# Designing a nanobody against HypC

This site on the clostridial hydrogenase maturation protein HypC poses a mixed chemical problem. A binder has to cover hydrophobic side chains spread over strands and a helix while accommodating the charged residues beside them. All structures here are computer models, and the effects on binding are predicted from them rather than measured.

Target sequence: MCIAVPAQVIKVTENKALVNFGGVNIKVDTSLVDVLNIGDYILLHAGCAIEKLNKKEAQKTLELFEHILKDE

Starting nanobody (VHH): QVQLQESGGGLVQAGGSLRLSCAASGTISKVGLMGWYRQAPGKERELVAGIVLGAMPLYADSVKGRFTISRDNAKNTVYLQMNSLKPEDTAVYYCAVSRSILNLGPERIDYWGQGTQVTVSS

Predicted complex (target, then binder):
């Protein structure tokens, strides 16, 4: 099963970015996505940004994961 | 209640390796993260490596390429293989479980192990 999680870009360099996931800053490879800007959301998988998301998509995805974790 | 039992710490020379293990027991609901934090003297506890949603490994930049987190097939046990150890890796390493992925700061972690000392000498 392939799991990817939303994270927010806080710093961008040539082929890497620093992203925030859960309050933790993580350096990720960005070679699989086009131009990123500070504040953009991405899907993080295996140390790479694999897709860009808008804020609503990112928020819905995080809410879904939290719902699954809390589901009785 | 979840109980976390760590093992594998110790003293090692720079360039050496250690393997930490953490077994979880008790009543475990779904897990957002299970992994390892560390705390050096005078510093805040920081994430080292974790397995997010039971599947996705996550590493602090300072350990990426040197440390590998893995999970036992008989789940509820995680391992941290620490290679190419440096003196700056010296810290107490804590196993951690969170039931959420929204805040992985140490103040929001639901369960901690007792900690195991890792000391890397030059």

Numbering is sequential along each chain and follows no antibody scheme. At the start, the binder's CDR2 covers target Ile3, Val5, Phe21, Ile26 and Leu44, while CDR3 reaches from target Phe21 to the helix around Glu66. Each trial modifies the reference, meaning the best design so far, and is compared with it.

## K30G

K30G, in CDR1, is predicted to be beneficial and becomes part of the reference. Lys30 rests against target Leu69, whereas Gly30 gives up that contact and forms a backbone hydrogen bond to target Glu72. Removing the side chain may let the loop approach the target's C-terminus more comfortably.

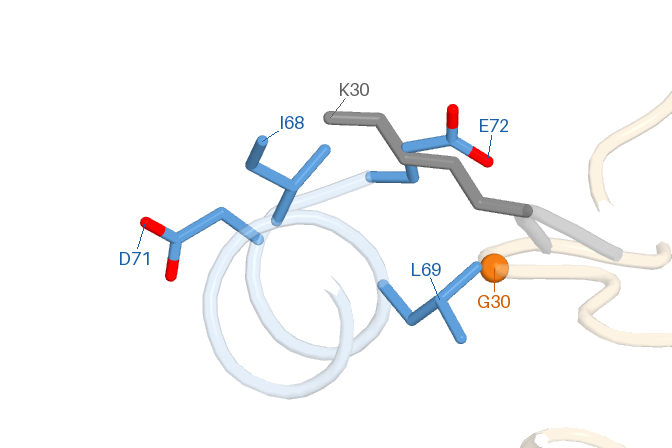
K30G is shown near target Leu69 and Glu72, with the old side chain in gray, the new residue in orange and the target in blue. Throughout, dashed lines are the polar contacts of just the one model drawn; only those that persist from model to model count as bonds in the text.

## I101Y

With I101Y, predicted affinity decreases sharply, so isoleucine stays. In CDR3, Ile101 touches target Phe21, Leu62 and Phe65, and its backbone hydrogen-bonds to Glu66. The variant cannot be placed reliably, but a plausible reading is that this hydrophobic junction has no room for a large ring with a polar tip.

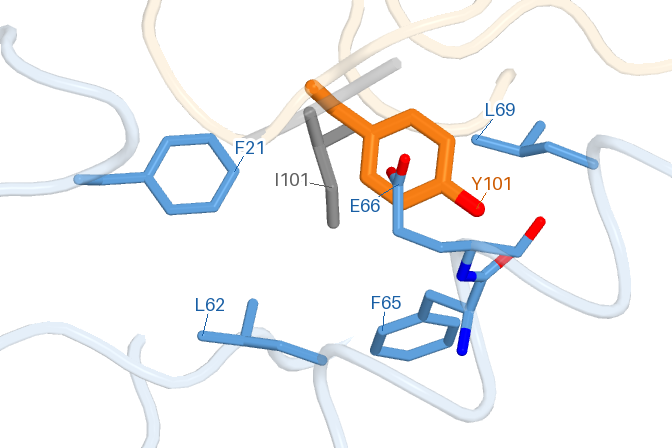
I101Y is overlaid on the reference pose among target Phe21, Leu62, Phe65 and Glu66.

## G30Y + S100G

G30Y + S100G underperforms badly in silico and is dropped. In the reference, binder Gly30 hydrogen-bonds to target Glu72 and binder Ser100 to target Glu66. No dependable binding geometry emerges for the variant. Crowding in CDR1 and loss of the CDR3 hydroxyl are both possible causes.

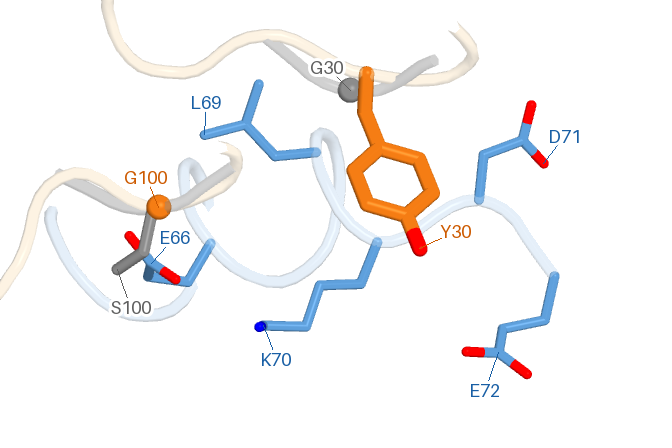
G30Y + S100G appears with target Glu66, Leu69 and Glu72.

## L58I + R108Y

L58I + R108Y is predicted to boost binding, and both edits are carried forward. In CDR2, Ile58 covers target Phe21 and Ile26 just as leucine does. Position 108, in CDR3, makes no persistent target contact as either arginine or tyrosine. The contacts do not explain the gain, and neither edit can be credited alone.

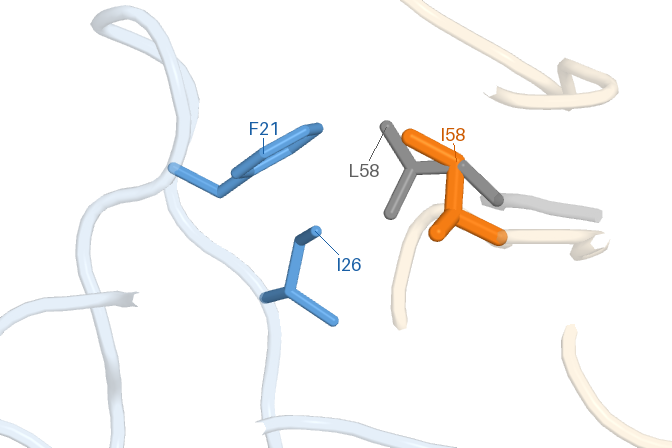
L58I is drawn beside target Phe21 and Ile26.

## L102I + L104M

The CDR3 pair L102I + L104M is predicted to be deleterious and is not kept. Ile102 still touches target Leu62 and Glu66. Met104 retains leucine's contacts with target Phe21, Gly22 and Val24, including the backbone hydrogen bond to Gly22, and binder Ile101 even gains a contact with target Leu62. The contacts leave the loss unexplained, although leucine's shape may fit better at one or both positions.

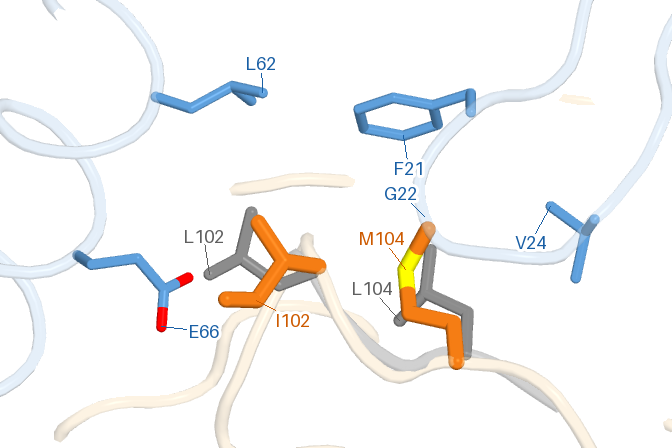
L102I + L104M is shown with target Phe21, Gly22, Val24, Leu62 and Glu66.

## S29M + L104Q

Predicted affinity decreases steeply with S29M + L104Q, leaving the reference unchanged. Binder Ser29 normally lies against target Glu72, and binder Leu104 covers target Phe21 and Val24. The variant's placement is uncertain. A polar amide probably suits that hydrophobic patch poorly, though the methionine may contribute too.

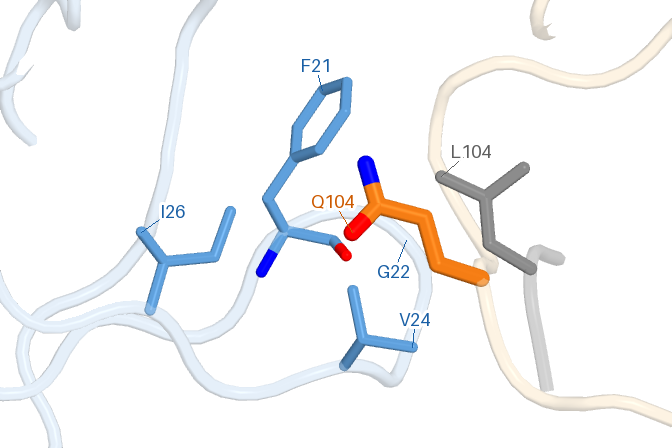
L104Q is laid onto the reference pose near target Phe21, Gly22, Val24 and Ile26.

## G30T + Y59L

G30T + Y59L is predicted to diminish binding greatly and is discarded. In the reference, Gly30 hydrogen-bonds to target Glu72, while Tyr59 in CDR2 only grazes target Ile26. The variant yields no trustworthy complex. Branched threonine might restrict the CDR1 backbone, or the tyrosine might support the nanobody's own structure.

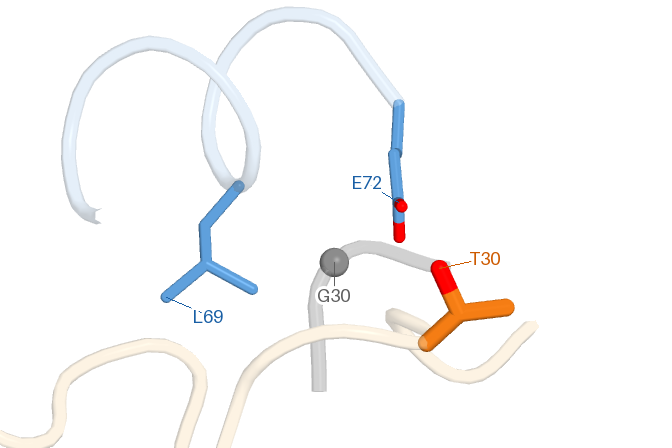
G30T is superimposed on the reference pose beside target Leu69 and Glu72.

## M56Y

M56Y underperforms by a wide margin in silico, so methionine remains. In CDR2, Met56 lies on target Val5 and Leu44. Tyrosine keeps both contacts, reaches target His45 and hydrogen-bonds to the backbone of target Gly47, but binder Ile58 loses touch with target Phe21. The rigid ring may shift the loop, costing more than the added contacts return.

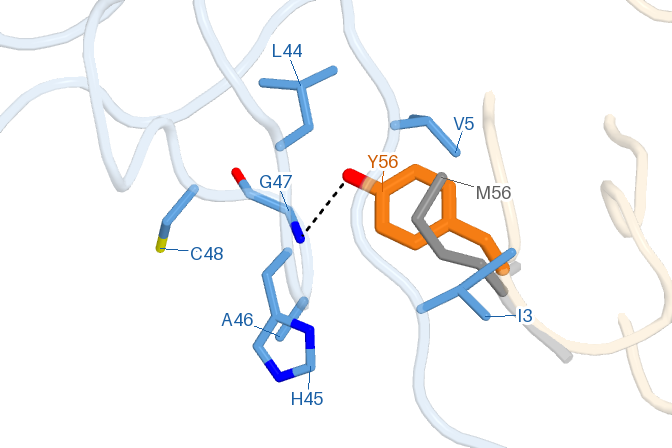
M56Y is shown with target Val5, Leu44, His45 and Gly47.

## M56L

M56L is predicted to be roughly neutral, and the reference keeps Met56. Leucine preserves the contact with target Val5 and trades Leu44 for Ile3 and His45. Taken with the tyrosine result, this suggests that the surface accepts different aliphatic shapes of moderate size more readily than a bulky ring.

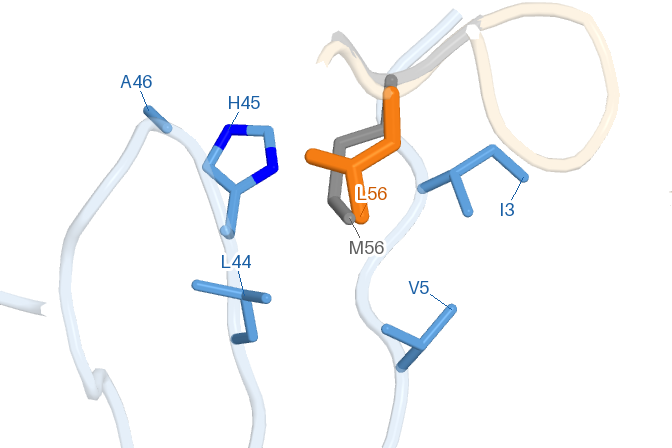
M56L appears among target Ile3, Val5, Leu44 and His45.

## G30T + V52Y

G30T + V52Y is predicted to be strongly deleterious and is set aside. The reference has Gly30 bonded to target Glu72 and Val52, in CDR2, against target Phe21; the variant has no well-defined binding mode. Tyrosine could crowd Phe21, but G30T also appears in an earlier large loss, so the blame cannot be assigned.

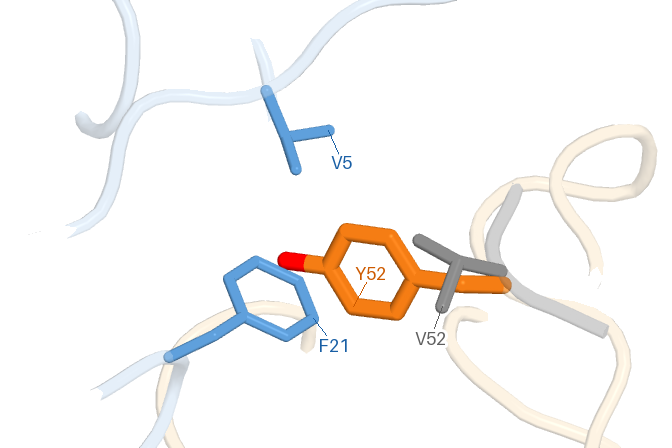
V52Y is overlaid on the reference pose near target Val5 and Phe21.

## L104N

L104N alone causes a large decrease in predicted affinity, and leucine is retained. Leu104 covers target Phe21, Gly22 and Val24 while pairing its backbone with Gly22. The asparagine variant cannot be positioned with confidence. Because the two side chains are broadly similar in shape, the loss points to a need for nonpolar surface here.

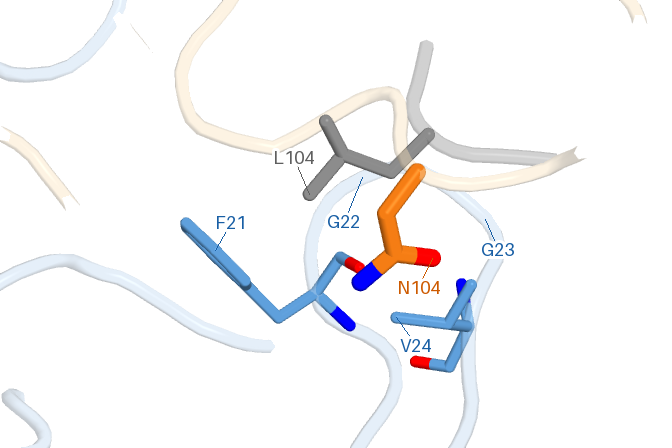
L104N is placed on the reference pose beside target Phe21 through Val24.

## S29P + G30N

The CDR1 pair S29P + G30N underperforms in silico and is not adopted. Pro29 loses serine's contact with target Glu72. Asn30 replaces glycine's bond to Glu72 with one to the backbone of target Ile68, and also touches Leu69. These new interactions may not make up for releasing Glu72, or proline may stiffen the loop unfavorably.

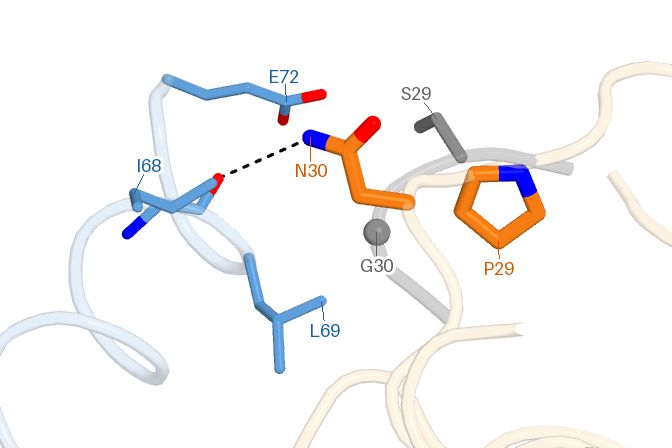
S29P + G30N is drawn with target Ile68, Leu69 and Glu72.

## L104G

L104G is predicted to diminish binding severely, so the reference stands. Glycine removes the side chain that covers target Phe21 and Val24, and no reliable complex results. It could in principle keep the backbone hydrogen bond to target Gly22, which suggests that this bond is insufficient without hydrophobic packing beside it.

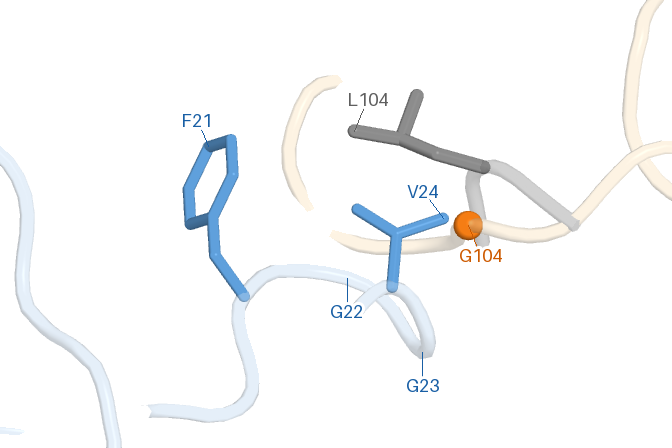
L104G is laid onto the reference pose near target Phe21 through Val24.

## G30I + L102R

Predicted affinity decreases with G30I + L102R, and neither edit is kept. Ile30 touches target Leu69 and Glu72 but lacks glycine's hydrogen bond. Arg102 stays against target Glu66 and adds a backbone hydrogen bond to it, though no salt bridge appears. It also loses target Leu62, which binder Ile101 picks up. Either the missing CDR1 bond or the loss of leucine's packing could be responsible.

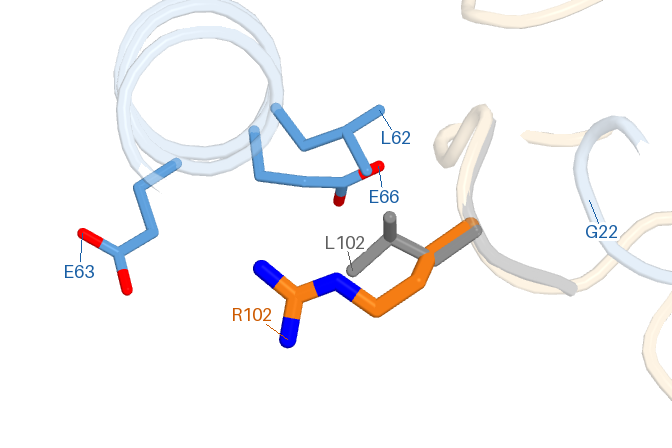
L102R is shown with target Gly22, Leu62, Glu63 and Glu66.

## G30K

The reversion G30K is predicted to be highly deleterious, so glycine stays. Lysine returns to target Leu69, and the backbone hydrogen bond to target Glu72 disappears. This agrees in direction with the first trial and suggests that touching Leu69 from here is worth less than the backbone arrangement glycine allows.

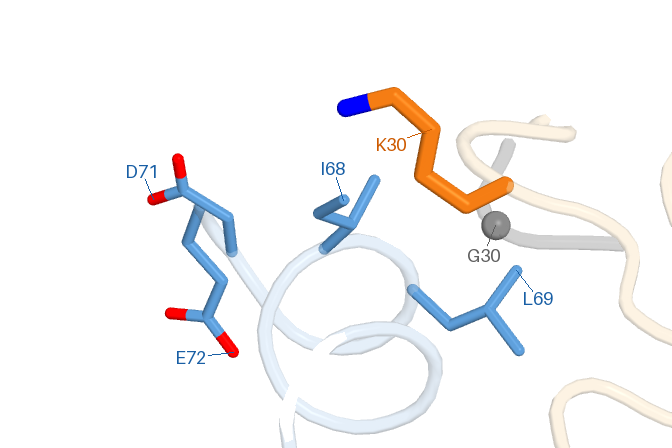
G30K appears beside target Ile68, Leu69, Asp71 and Glu72.

## S29G

S29G leaves predicted affinity about unchanged, and Ser29 remains in the reference. Serine sits against target Glu72, whereas glycine only brushes it. The serine side chain therefore seems to contribute little.

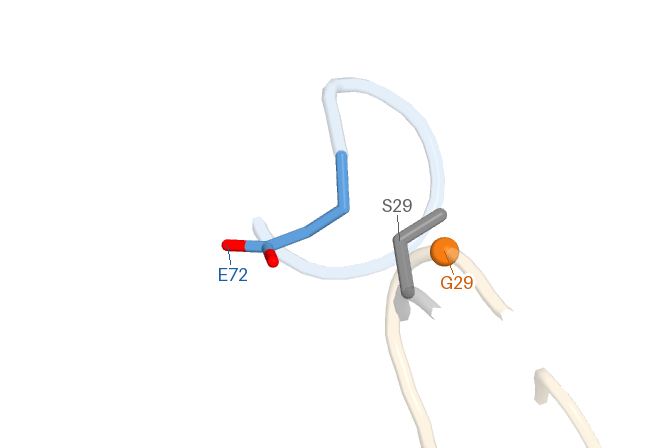
S29G is drawn next to target Glu72.

## S98K + I109A

S98K + I109A outperforms the reference in silico and replaces it. Neither CDR3 position makes a lasting target contact before or after the change, so the contacts offer no explanation. An indirect effect on loop shape is possible, and the roles of the two edits cannot be separated.

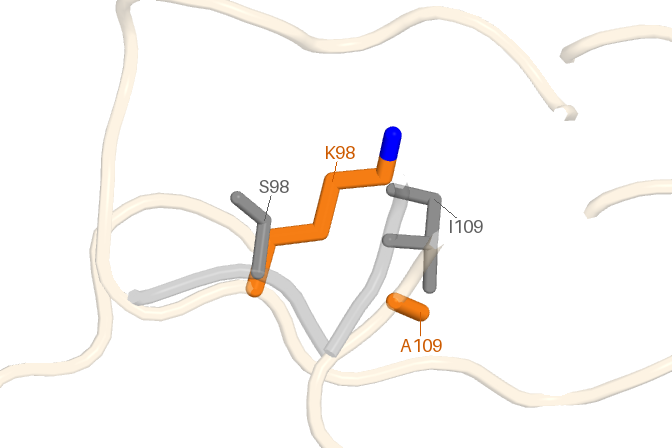
S98K + I109A is shown with no target residue close enough to draw.

## V52I + L102T

V52I + L102T is predicted to diminish binding and is dropped. Ile52 touches target Phe21 as valine does, while Thr102 keeps target Glu66 but loses Leu62. The shorter, more polar threonine may cover the helix less well, although the extra bulk at binder position 52 could also matter.

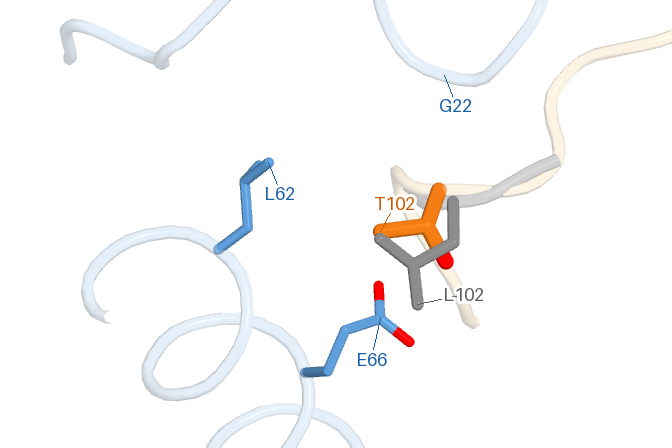
L102T appears with target Gly22, Leu62 and Glu66.

## K30G + L58I + S98K + R108Y + I109A

The best design overall carries these five edits: QVQLQESGGGLVQAGGSLRLSCAASGTISGVGLMGWYRQAPGKERELVAGIVLGAMPIYADSVKGRFTISRDNAKNTVYLQMNSLKPEDTAVYYCAVKRSILNLGPEYADYWGQGTQVTVSS

It far outperforms the starting nanobody in silico, and its interface is modelled with moderate confidence. In this model, target Glu72 is held by binder Ser29 rather than Gly30, so the glycine's advantage may not rest on one particular hydrogen bond.

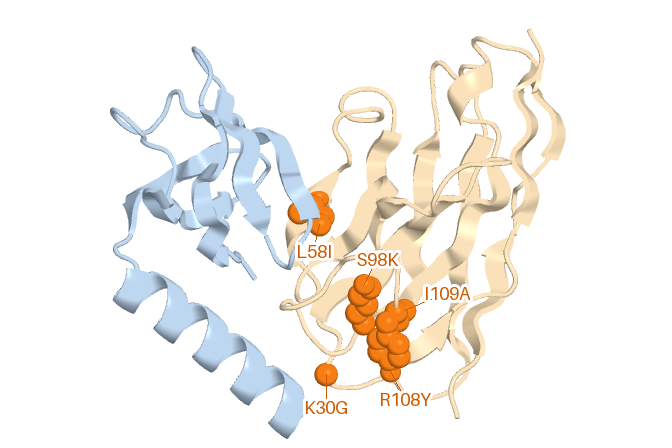
The whole final complex shows the target in pale blue, the binder in pale orange and the side chains that differ from the start as orange spheres.

## What HypC wants from a binder

The predictions favor moderately sized aliphatic side chains across the hydrophobic face. Binder Val52, Ile101 and Leu104 gather around target Phe21, with the clearest evidence for isoleucine at 101 and leucine at 104. Binder Leu53 covers target Ile3, Phe65 and Leu69, binder Ile58 meets target Ile26, and methionine or leucine at 56 covers target Val5. Leucine also seems preferred at binder position 102, against target Leu62, though it is never changed alone.

Polar contacts complete the modelled interface. Binder Ser100 and the Ile101 backbone hydrogen-bond to target Glu66, while framework Asp61 forms a salt bridge with target Lys27 and binder Lys64 bonds to that residue's backbone.

In CDR1, the predictions favor glycine at 30 and tolerate serine or glycine at 29. They disfavor lysine at 30, tyrosine at 56 or 101, and a polar or absent side chain at 104.